# Shaping an antibody against an AsnC/Lrp ligand-binding domain protein

A glutamate on a helix, with both its side chain and its backbone within the binder's reach, is the landmark of this site. The target is a transcription regulator AsnC/Lrp ligand binding domain-containing protein, and the binder is an antibody Fv.

Target sequence: MAVVGAYVLIQTEVGRAAVAAATIAEIAGVASSEEVSGPYDVIVRVDAADVSQLTDEVVPQIQKVDGITRTLTCPIVSVPR

Starting antibody: VH: QVQLQESGPGLVKPSETLSLTCTVSGFSLDIPAVHWVRQAPGKGLEWLGVIFLYGRTSYNTPFTSRLTISVDTSKNQFSLKLSSVTAADTAVYYCARSGDKGFDHWGQGTLVTVSS VL: EIVLTQSPDFQSVTPKEKVTITCRASQSVGNKLHWYQQKPDQSPKLLIKHASESLSGIPSRFSGSGSGTDFTLTINSLEAEDAATYYCQQWFSYPLTFGQGTKLEIK

This is the structural model for those sequences.
């Protein structure tokens, strides 16, 4: 059974990064959720059983978190085991 | 200091709707998610569903047509409604939360018996 | 749906023995596997999260190991208070699922 992964780069409304990161961290399929500095406010690592679960279940749950203004999903080309 | 407490009627008639409330107290206005888990007498734990701070839900497959989980953020109250109950829905119902996956806070549980 | 299968279902053990409980997942869950202890008439209590992460307030005799599909909870030098049912639980994908439980009794 294959595992696929992605990073999701997130911009939030001013002052919302901490709450957004904490909420995202509780979503199944999210391996980590960290506040960062730079052009994005939160970097999220996601894992899923396949591309369909990643794109149709995990990422949409992240995108619906309140306070998020933009997301950029960066699928991982190869995931070492 | 976060505390969760379930409340609701302990007896529900078959075919009616089971309705429970989880009240969250202590320090934590930003609870990311609240889950409901049940345990039939003498049986294992069964995850029912989750509601996130933003109001989205995910339900365990057998319950998608009968279960509604909702939140009243002004009162830090989370509700569970399970329609069309049968004796198989007799269980202790828990609400639970976590801060980084893993249920580290549970309510005391409330027994709901489905009986005519 | 990810099925978690625990072994054994039941074990009667002598105090001070080492106890090993296993949990096997039907597909990889990475390290998103947690262990709970439930004593009679009590709520479950989180013992180990992320397969092996120790928690404040949990005795050091409890440890966890494994990743992917095969996980182990170990209780070194079992004490009488450890009589309980133990559950593994995955947080990799919805629906969240628990193992069927392992009941430990102390002789």
């Amino acid at each position: 059974m294959a595992v696929v992964g992605a990073y999701v780069l997130i911009q939030t409304e001013v002052g919302r990064a901490a709450v957004a990161a904490a909420t995202i961290a509780e979503i199944a399929g999210v391996a980590s959720s960290e506040e960062v500095s730079g052009p994005y406010d939160v970097i999220v690592r996601v894992d899923a059983a396949d591309v369909s679960q990643l794109t149709d279940e995990v990422v949409p749950q992240i995108q619906k978190v309140d306070g998020i203004t933009r997301t950029l999903t960066c699928p991982i080309v190869s995931v070492p085991r | 200091q976060v505390q969760l407490q379930e409340s609701g009627p302990g007896l529900v008639k078959p075919s009616e709707t089971l309705s429970l409330t989880c009240t969250v107290s202590g320090f934590s206005l930003d609870i990311p998610a609240v889950h409901w888990v049940r345990q039939a007498p003498g049986k294992g734990l069964e995850w029912l569903g989750v509601i996130f701070l933003y109001g989205r839900t995910s339900y365990n497959t057998p319950f998608t047509s009968r279960l509604t989980i909702s939140v009243d953020t002004s009162k830090n109250q989370f509700s569970l409604k399970l329609s069309s109950v049968t004796a198989a829905d007799t269980a202790v119902y828990y609400c639970a939360r976590s801060g980084d996956k893993g249920f580290d806070h549970w309510g005391q549980g409330t027994l709901v018996t489905v009986s005519s | 749906e990810i099925v978690l299968t625990q072994s054994p279902d039941f074990q009667s053990v002598t105090p001070k023995e080492k106890v090993t409980i296993t949990c096997r997942a039907s597909q990889s869950v990475g390290n998103k596997l947690h262990w709970y202890q439930q004593k009679p008439d009590q709520s479950p209590k989180l013992l180990i999260k992320h397969a092996s992460e120790s928690l404040s307030g949990i005795p050091s005799r409890f440890s966890g190991s494994g990743s992917g599909t095969d996980f182990t909870l170990t209780i070194n030098s079992l004490e009488a208070e450890d009589a309980a049912t133990y559950y593994c639980q995955q947080w990799f994908s919805y629906p969240l699922t628990f193992g069927q439980g392992t009941k430990l009794e102390i002789k």

Numbering runs sequentially along each chain, making that glutamate target E26. Every structure and outcome here comes from computation, and none from experiment. Each step alters the parent sequence, meaning the best design so far.

## Step 1

Q: Heavy-chain F52 rests on target I27, and heavy-chain Y54 on target T23, K64 and V65. If the parent sequence acquires F52D and Y54W, which way does binding move?

A: Sharply downward, in the prediction, so neither swap is kept. The antibody finds no reliable placement. A charge beside hydrophobic target I27 may be costly, as may tryptophan's bulk.

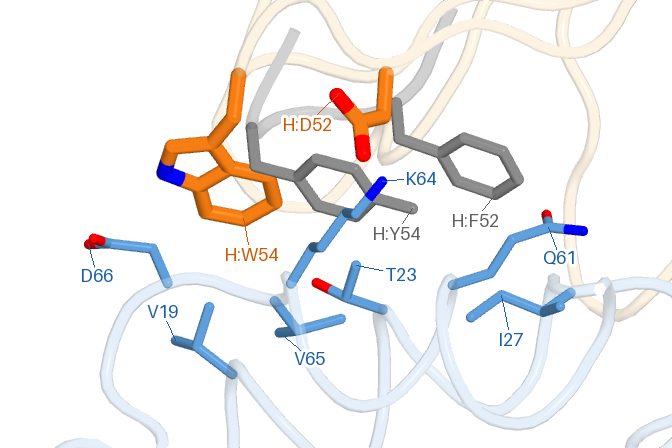
Heavy-chain F52D and Y54W, with old side chains gray, new ones orange, and target residues including T23, I27 and K64 blue. These views use one predicted model apiece and draw its polar contacts as dashes; some don't hold up in repeat predictions, and the text doesn't count them.

## Step 2

Q: Heavy-chain F52 covers target I27, while heavy-chain G99 grazes target E26. Does the F52N, G99L variant retain less affinity than the parent sequence?

A: Yes, it is predicted to retain far less. Its docking is uncertain. Losing the aromatic ring could be responsible, but so could crowding by leucine.

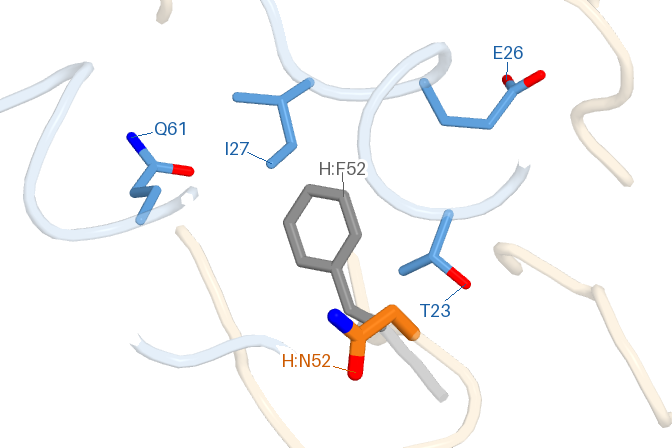
Heavy-chain F52N near target T23, E26, I27 and Q61.

## Step 3

Q: Light-chain W91 hydrogen-bonds to the target E26 backbone and lies against target A28. Light-chain F92 pairs backbones with target G29 and touches target D47 and A48. Would I regret ordering W91K with F92W?

A: Probably; predicted binding gets much worse. No dependable complex emerges. Lysine presumably cannot replace the broad indole ring, though the larger neighbor may also fit poorly.

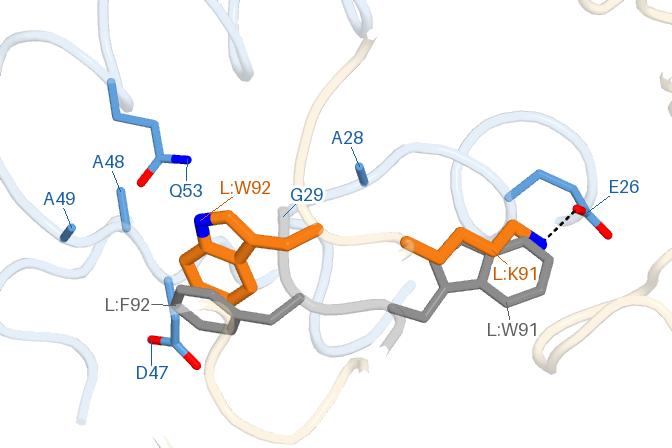
Light-chain W91K and F92W beside target E26, A28, G29 and D47.

## Step 4

Q: Heavy-chain G99 only brushes target E26. What is the verdict on G99E: tighter, looser or the same?

A: Tighter, as modelled, and G99E joins the parent sequence. The new glutamate also just brushes target E26, so the contacts do not explain the gain.

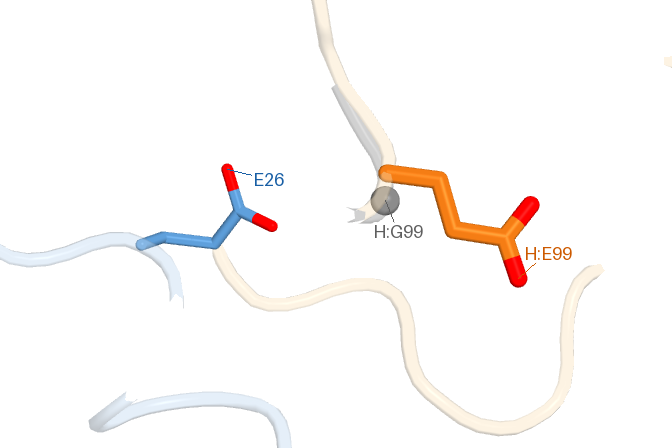
Heavy-chain G99E next to target E26.

## Step 5

Q: Heavy-chain P32 sits against target T23 and E26, and heavy-chain F52 against target T23 and I27. Would swapping in P32D and F52V be an upgrade?

A: No, a large predicted downgrade, with no trustworthy binding geometry. Aspartate may repel target E26, and valine may be too short to reach target I27.

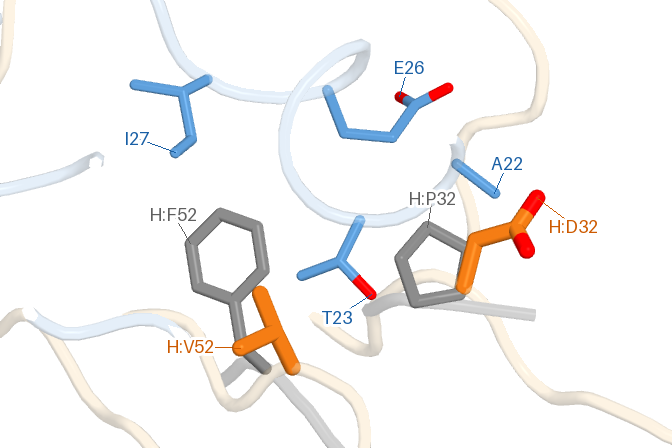
Heavy-chain P32D and F52V facing target A22, T23, E26 and I27.

## Step 6

Q: Heavy-chain Y54 touches target T23, K64 and V65, while light-chain F92 meets target G29, D47 and A48. Where does binding go with Y54N and F92Y?

A: Far downward, the prediction says. The arrangement is unresolved, leaving open whether the lost heavy-chain ring or the added light-chain hydroxyl matters more.

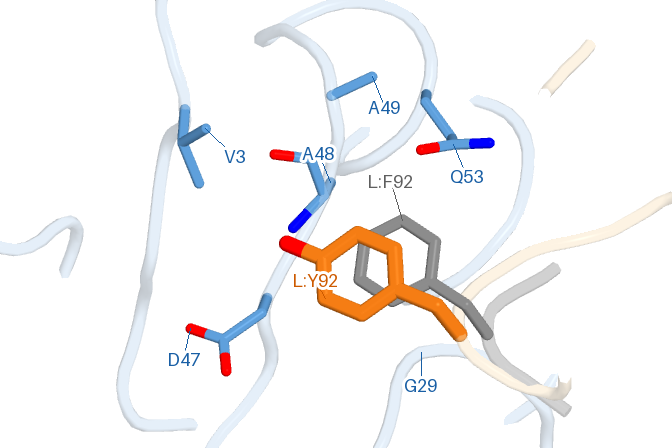
Light-chain F92Y near target G29, D47, A48 and A49.

## Step 7

Q: Light-chain W91 bonds to the target E26 backbone and covers target A28. Does W91I alone leave less affinity?

A: Yes, much less is expected. Isoleucine merely skims target A28 and G29. Heavy-chain Y54 loses target K64, while heavy-chain A33 and F52 gain contact with target E26, and light-chain F92 with target A49. These additions apparently cannot replace tryptophan's flat surface and hydrogen-bond donor.

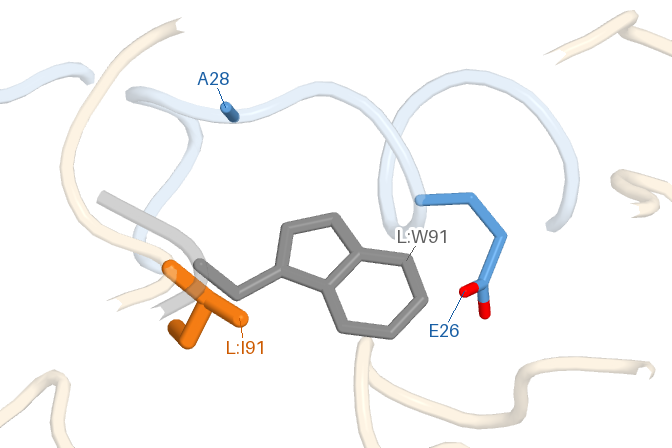
Light-chain W91I beside target E26 and A28.

## Step 8

Q: Heavy-chain Y54 leans on target T23, K64 and V65, and light-chain G30 has no lasting target contact. Is binding tighter, looser or the same with Y54N and G30V?

A: Tighter by prediction, and both swaps carry forward. Heavy-chain N54 hydrogen-bonds to the target K64 backbone, light-chain V30 nestles against target V3, and light-chain F92 adds target A49. Either swap could supply the benefit. Since Y54N also appears in step 6, suspicion there shifts toward light-chain F92Y.

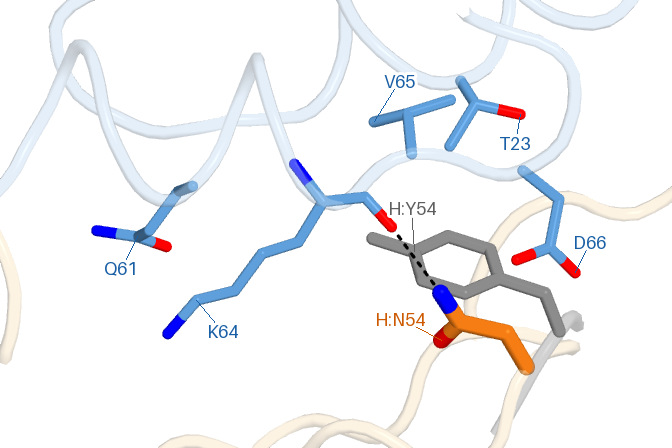
Heavy-chain Y54N near target T23, K64 and V65.

## Step 9

Q: Light-chain S28 grazes target V3. Light-chain Y94 hydrogen-bonds to the target A28 backbone and touches target A28 and Q61. Are S28P and Y94R an order I would regret?

A: Probably; computed binding falls steeply, and no clear docking remains. Arginine may fit badly in the tyrosine's place, or proline may distort its loop.

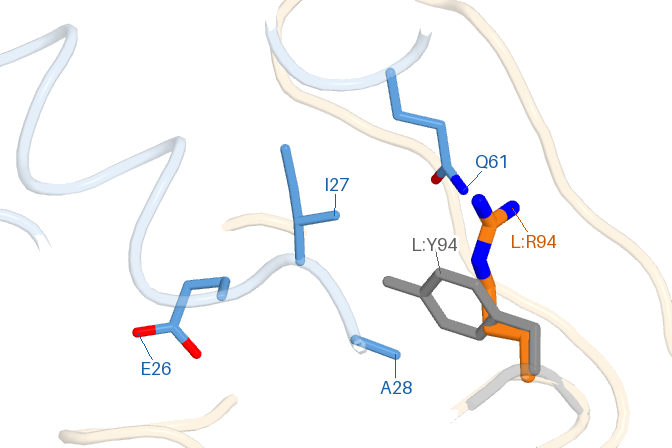
Light-chain Y94R, overlaid on the earlier design's pose, near target A28 and Q61.

## Step 10

Q: Heavy-chain D100 bonds through its backbone to target E26, and light-chain V30 contacts target V3. Suppose someone swaps in D100G and V30Y: is that an upgrade?

A: No, a major downgrade in modelled binding. Heavy-chain G100 keeps the backbone bond, while light-chain Y30 lies against target D47 instead of V3. A lost hydrophobic contact or a floppier heavy-chain loop could account for it.

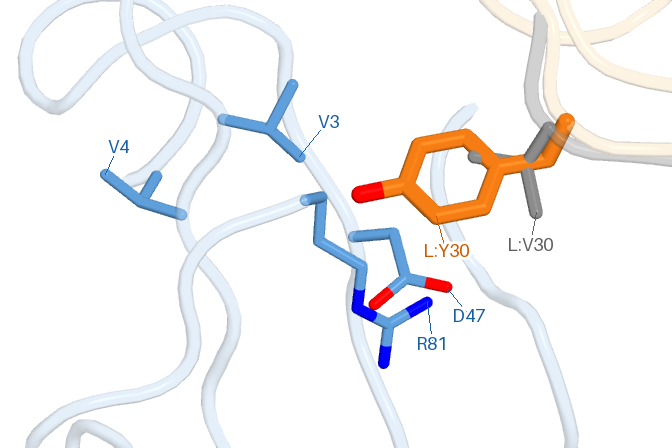
Light-chain V30Y among target V3, V4, D47 and R81.

## Step 11

Q: Heavy-chain S98 hydrogen-bonds to target E26, and light-chain Y94 engages target A28 and Q61. In which direction would S98N with Y94H move binding?

A: Steeply downward, by computation. The antibody's position is unsettled. Both new residues can form hydrogen bonds, but their reach may be unsuitable.

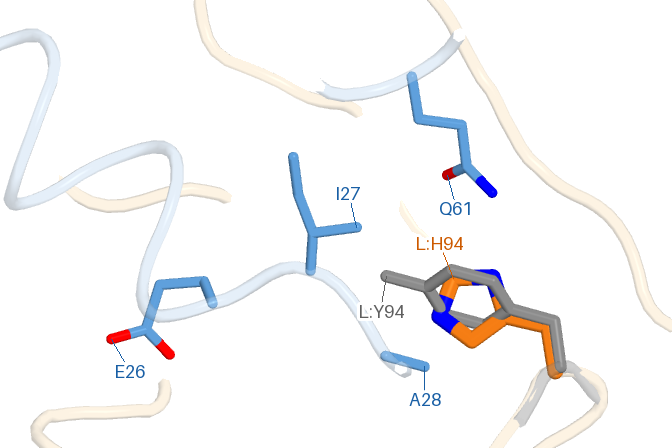
Light-chain Y94H, overlaid on the earlier design's pose, beside target A28 and Q61.

## Step 12

Q: Heavy-chain K101 hydrogen-bonds to the backbones of target A25, I27 and V30, and through its own backbone to target E26. Light-chain Y94 bonds to the target A28 backbone. Does the K101L, Y94F variant hold less affinity?

A: Yes, far less in the prediction, which yields no convincing complex. Both swaps remove side-chain donors to the target backbone, a plausible cause, though their effects cannot be separated.

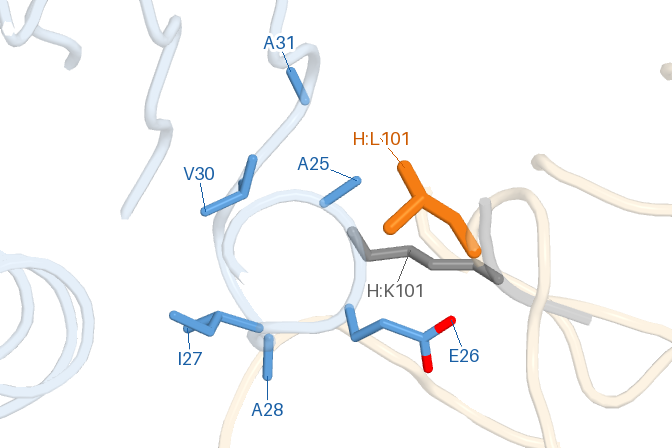
Heavy-chain K101L near target A25, E26, I27 and V30.

## Step 13

Q: Heavy-chain R56 lies along target K64, while heavy-chain S58 makes no consistent contact. Would ordering R56S with S58I bring regret?

A: No, predicted binding improves, and both swaps enter the parent sequence. Heavy-chain S56 hydrogen-bonds to target Q61, and heavy-chain I58 presses against it. Light-chain Y94 gives up target Q61, and heavy-chain F52 gives up target T23. The new hold on the glutamine may help, as may removing a positive charge beside target K64.

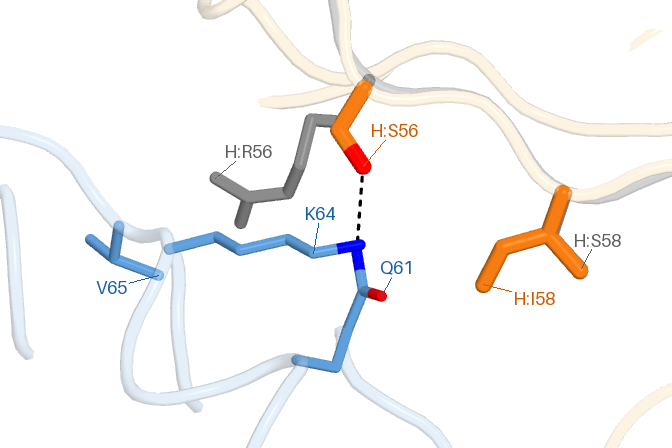
Heavy-chain R56S and S58I facing target Q61, K64 and V65.

## Step 14

Q: Heavy-chain N54 hydrogen-bonds to the target K64 backbone. What is the call on N54F: tighter, looser or the same?

A: Looser, as computed, so asparagine stays. Phenylalanine touches target V19 and D66 instead. Heavy-chain P32 gains target A22 and light-chain Y94 regains target Q61, but heavy-chain K101 loses its bond to target I27. The added packing seems not to repay the lost hydrogen bonds.

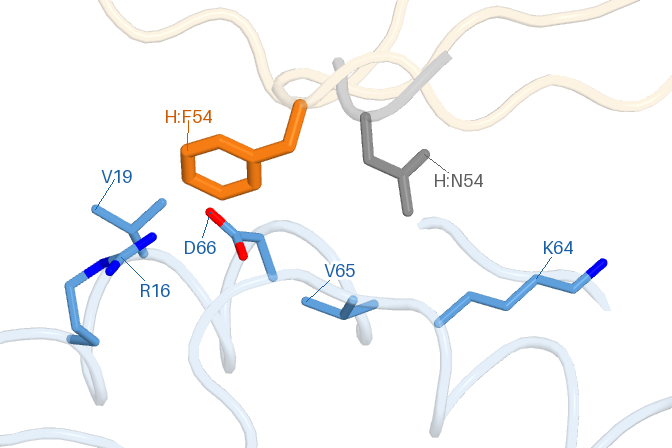
Heavy-chain N54F near target V19, K64 and D66.

## Step 15

Q: Heavy-chain S98 hydrogen-bonds to target E26. Would swapping in S98I be an upgrade?

A: No, a severe predicted downgrade. Isoleucine touches target E26 without bonding, and the backbones of heavy-chain D100 and K101 lose their bonds to it too. A bulky nonpolar group probably deprives the carboxylate of its partners.

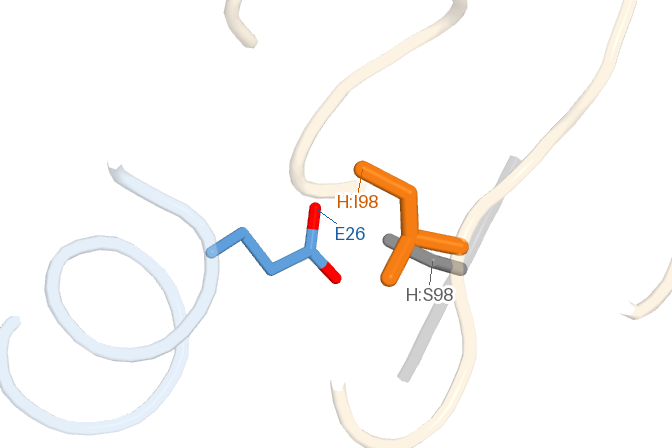
Heavy-chain S98I beside target E26.

## Step 16

Q: Heavy-chain P32 rests on target T23, and heavy-chain K101 bonds to target A25, E26, I27 and V30. If the parent sequence acquires P32Y and K101G, where does binding head?

A: Downward, in the prediction. Heavy-chain Y32 only skims target E26, heavy-chain G101 keeps just its backbone bond to that glutamate, and heavy-chain F52 leaves target I27. New contacts link heavy-chain D30 to target T23, heavy-chain I31 to target A22, and light-chain K32 to target V30, but they seemingly fail to offset the losses.

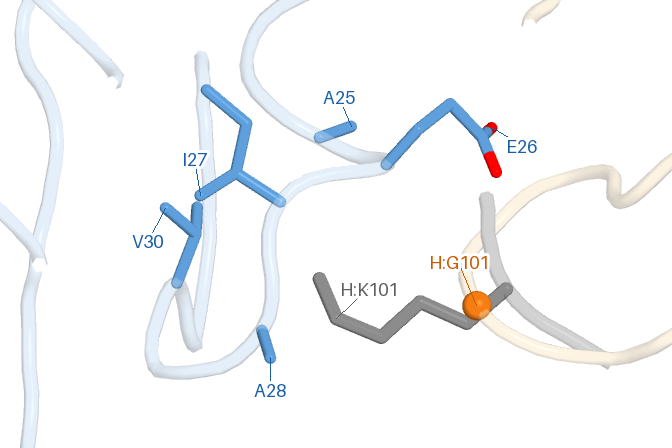
Heavy-chain K101G near target A25, E26, I27 and V30.

## What this target wants

The best design carries heavy-chain Y54N, R56S, S58I and G99E with light-chain G30V, and its predicted binding is far better than the starting antibody's.

Final antibody: VH: QVQLQESGPGLVKPSETLSLTCTVSGFSLDIPAVHWVRQAPGKGLEWLGVIFLNGSTIYNTPFTSRLTISVDTSKNQFSLKLSSVTAADTAVYYCARSEDKGFDHWGQGTLVTVSS VL: EIVLTQSPDFQSVTPKEKVTITCRASQSVVNKLHWYQQKPDQSPKLLIKHASESLSGIPSRFSGSGSGTDFTLTINSLEAEDAATYYCQQWFSYPLTFGQGTKLEIK

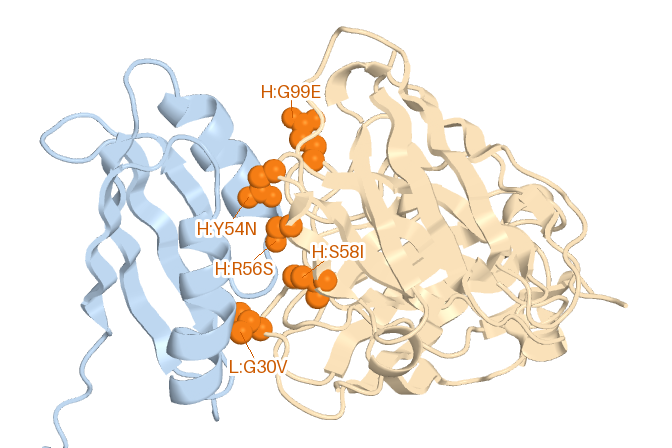
The whole final complex, with the target pale blue, the binder pale orange, and side chains that differ from the start as orange spheres.

The predictions favor hydrogen-bond donors around target E26 and the adjoining backbone. Single swaps give the clearest support to a small hydroxyl at heavy-chain S98 and an indole at light-chain W91. Paired swaps suggest, less firmly, keeping the donors of heavy-chain K101 and light-chain Y94, along with the nonpolar rings of heavy-chain P32, heavy-chain F52 and light-chain F92.

Around that core, they favor asparagine at heavy-chain 54 for the target K64 backbone, serine and isoleucine together at heavy-chain 56 and 58 for target Q61, and probably a compact hydrophobic residue at light-chain 30 for target V3. Glutamate at heavy-chain 99 is also preferred, for reasons the contacts leave unclear.

The changes to avoid, by these predictions, are trading hydrogen-bond donors for nonpolar bulk and replacing the core aromatic rings with smaller or charged side chains.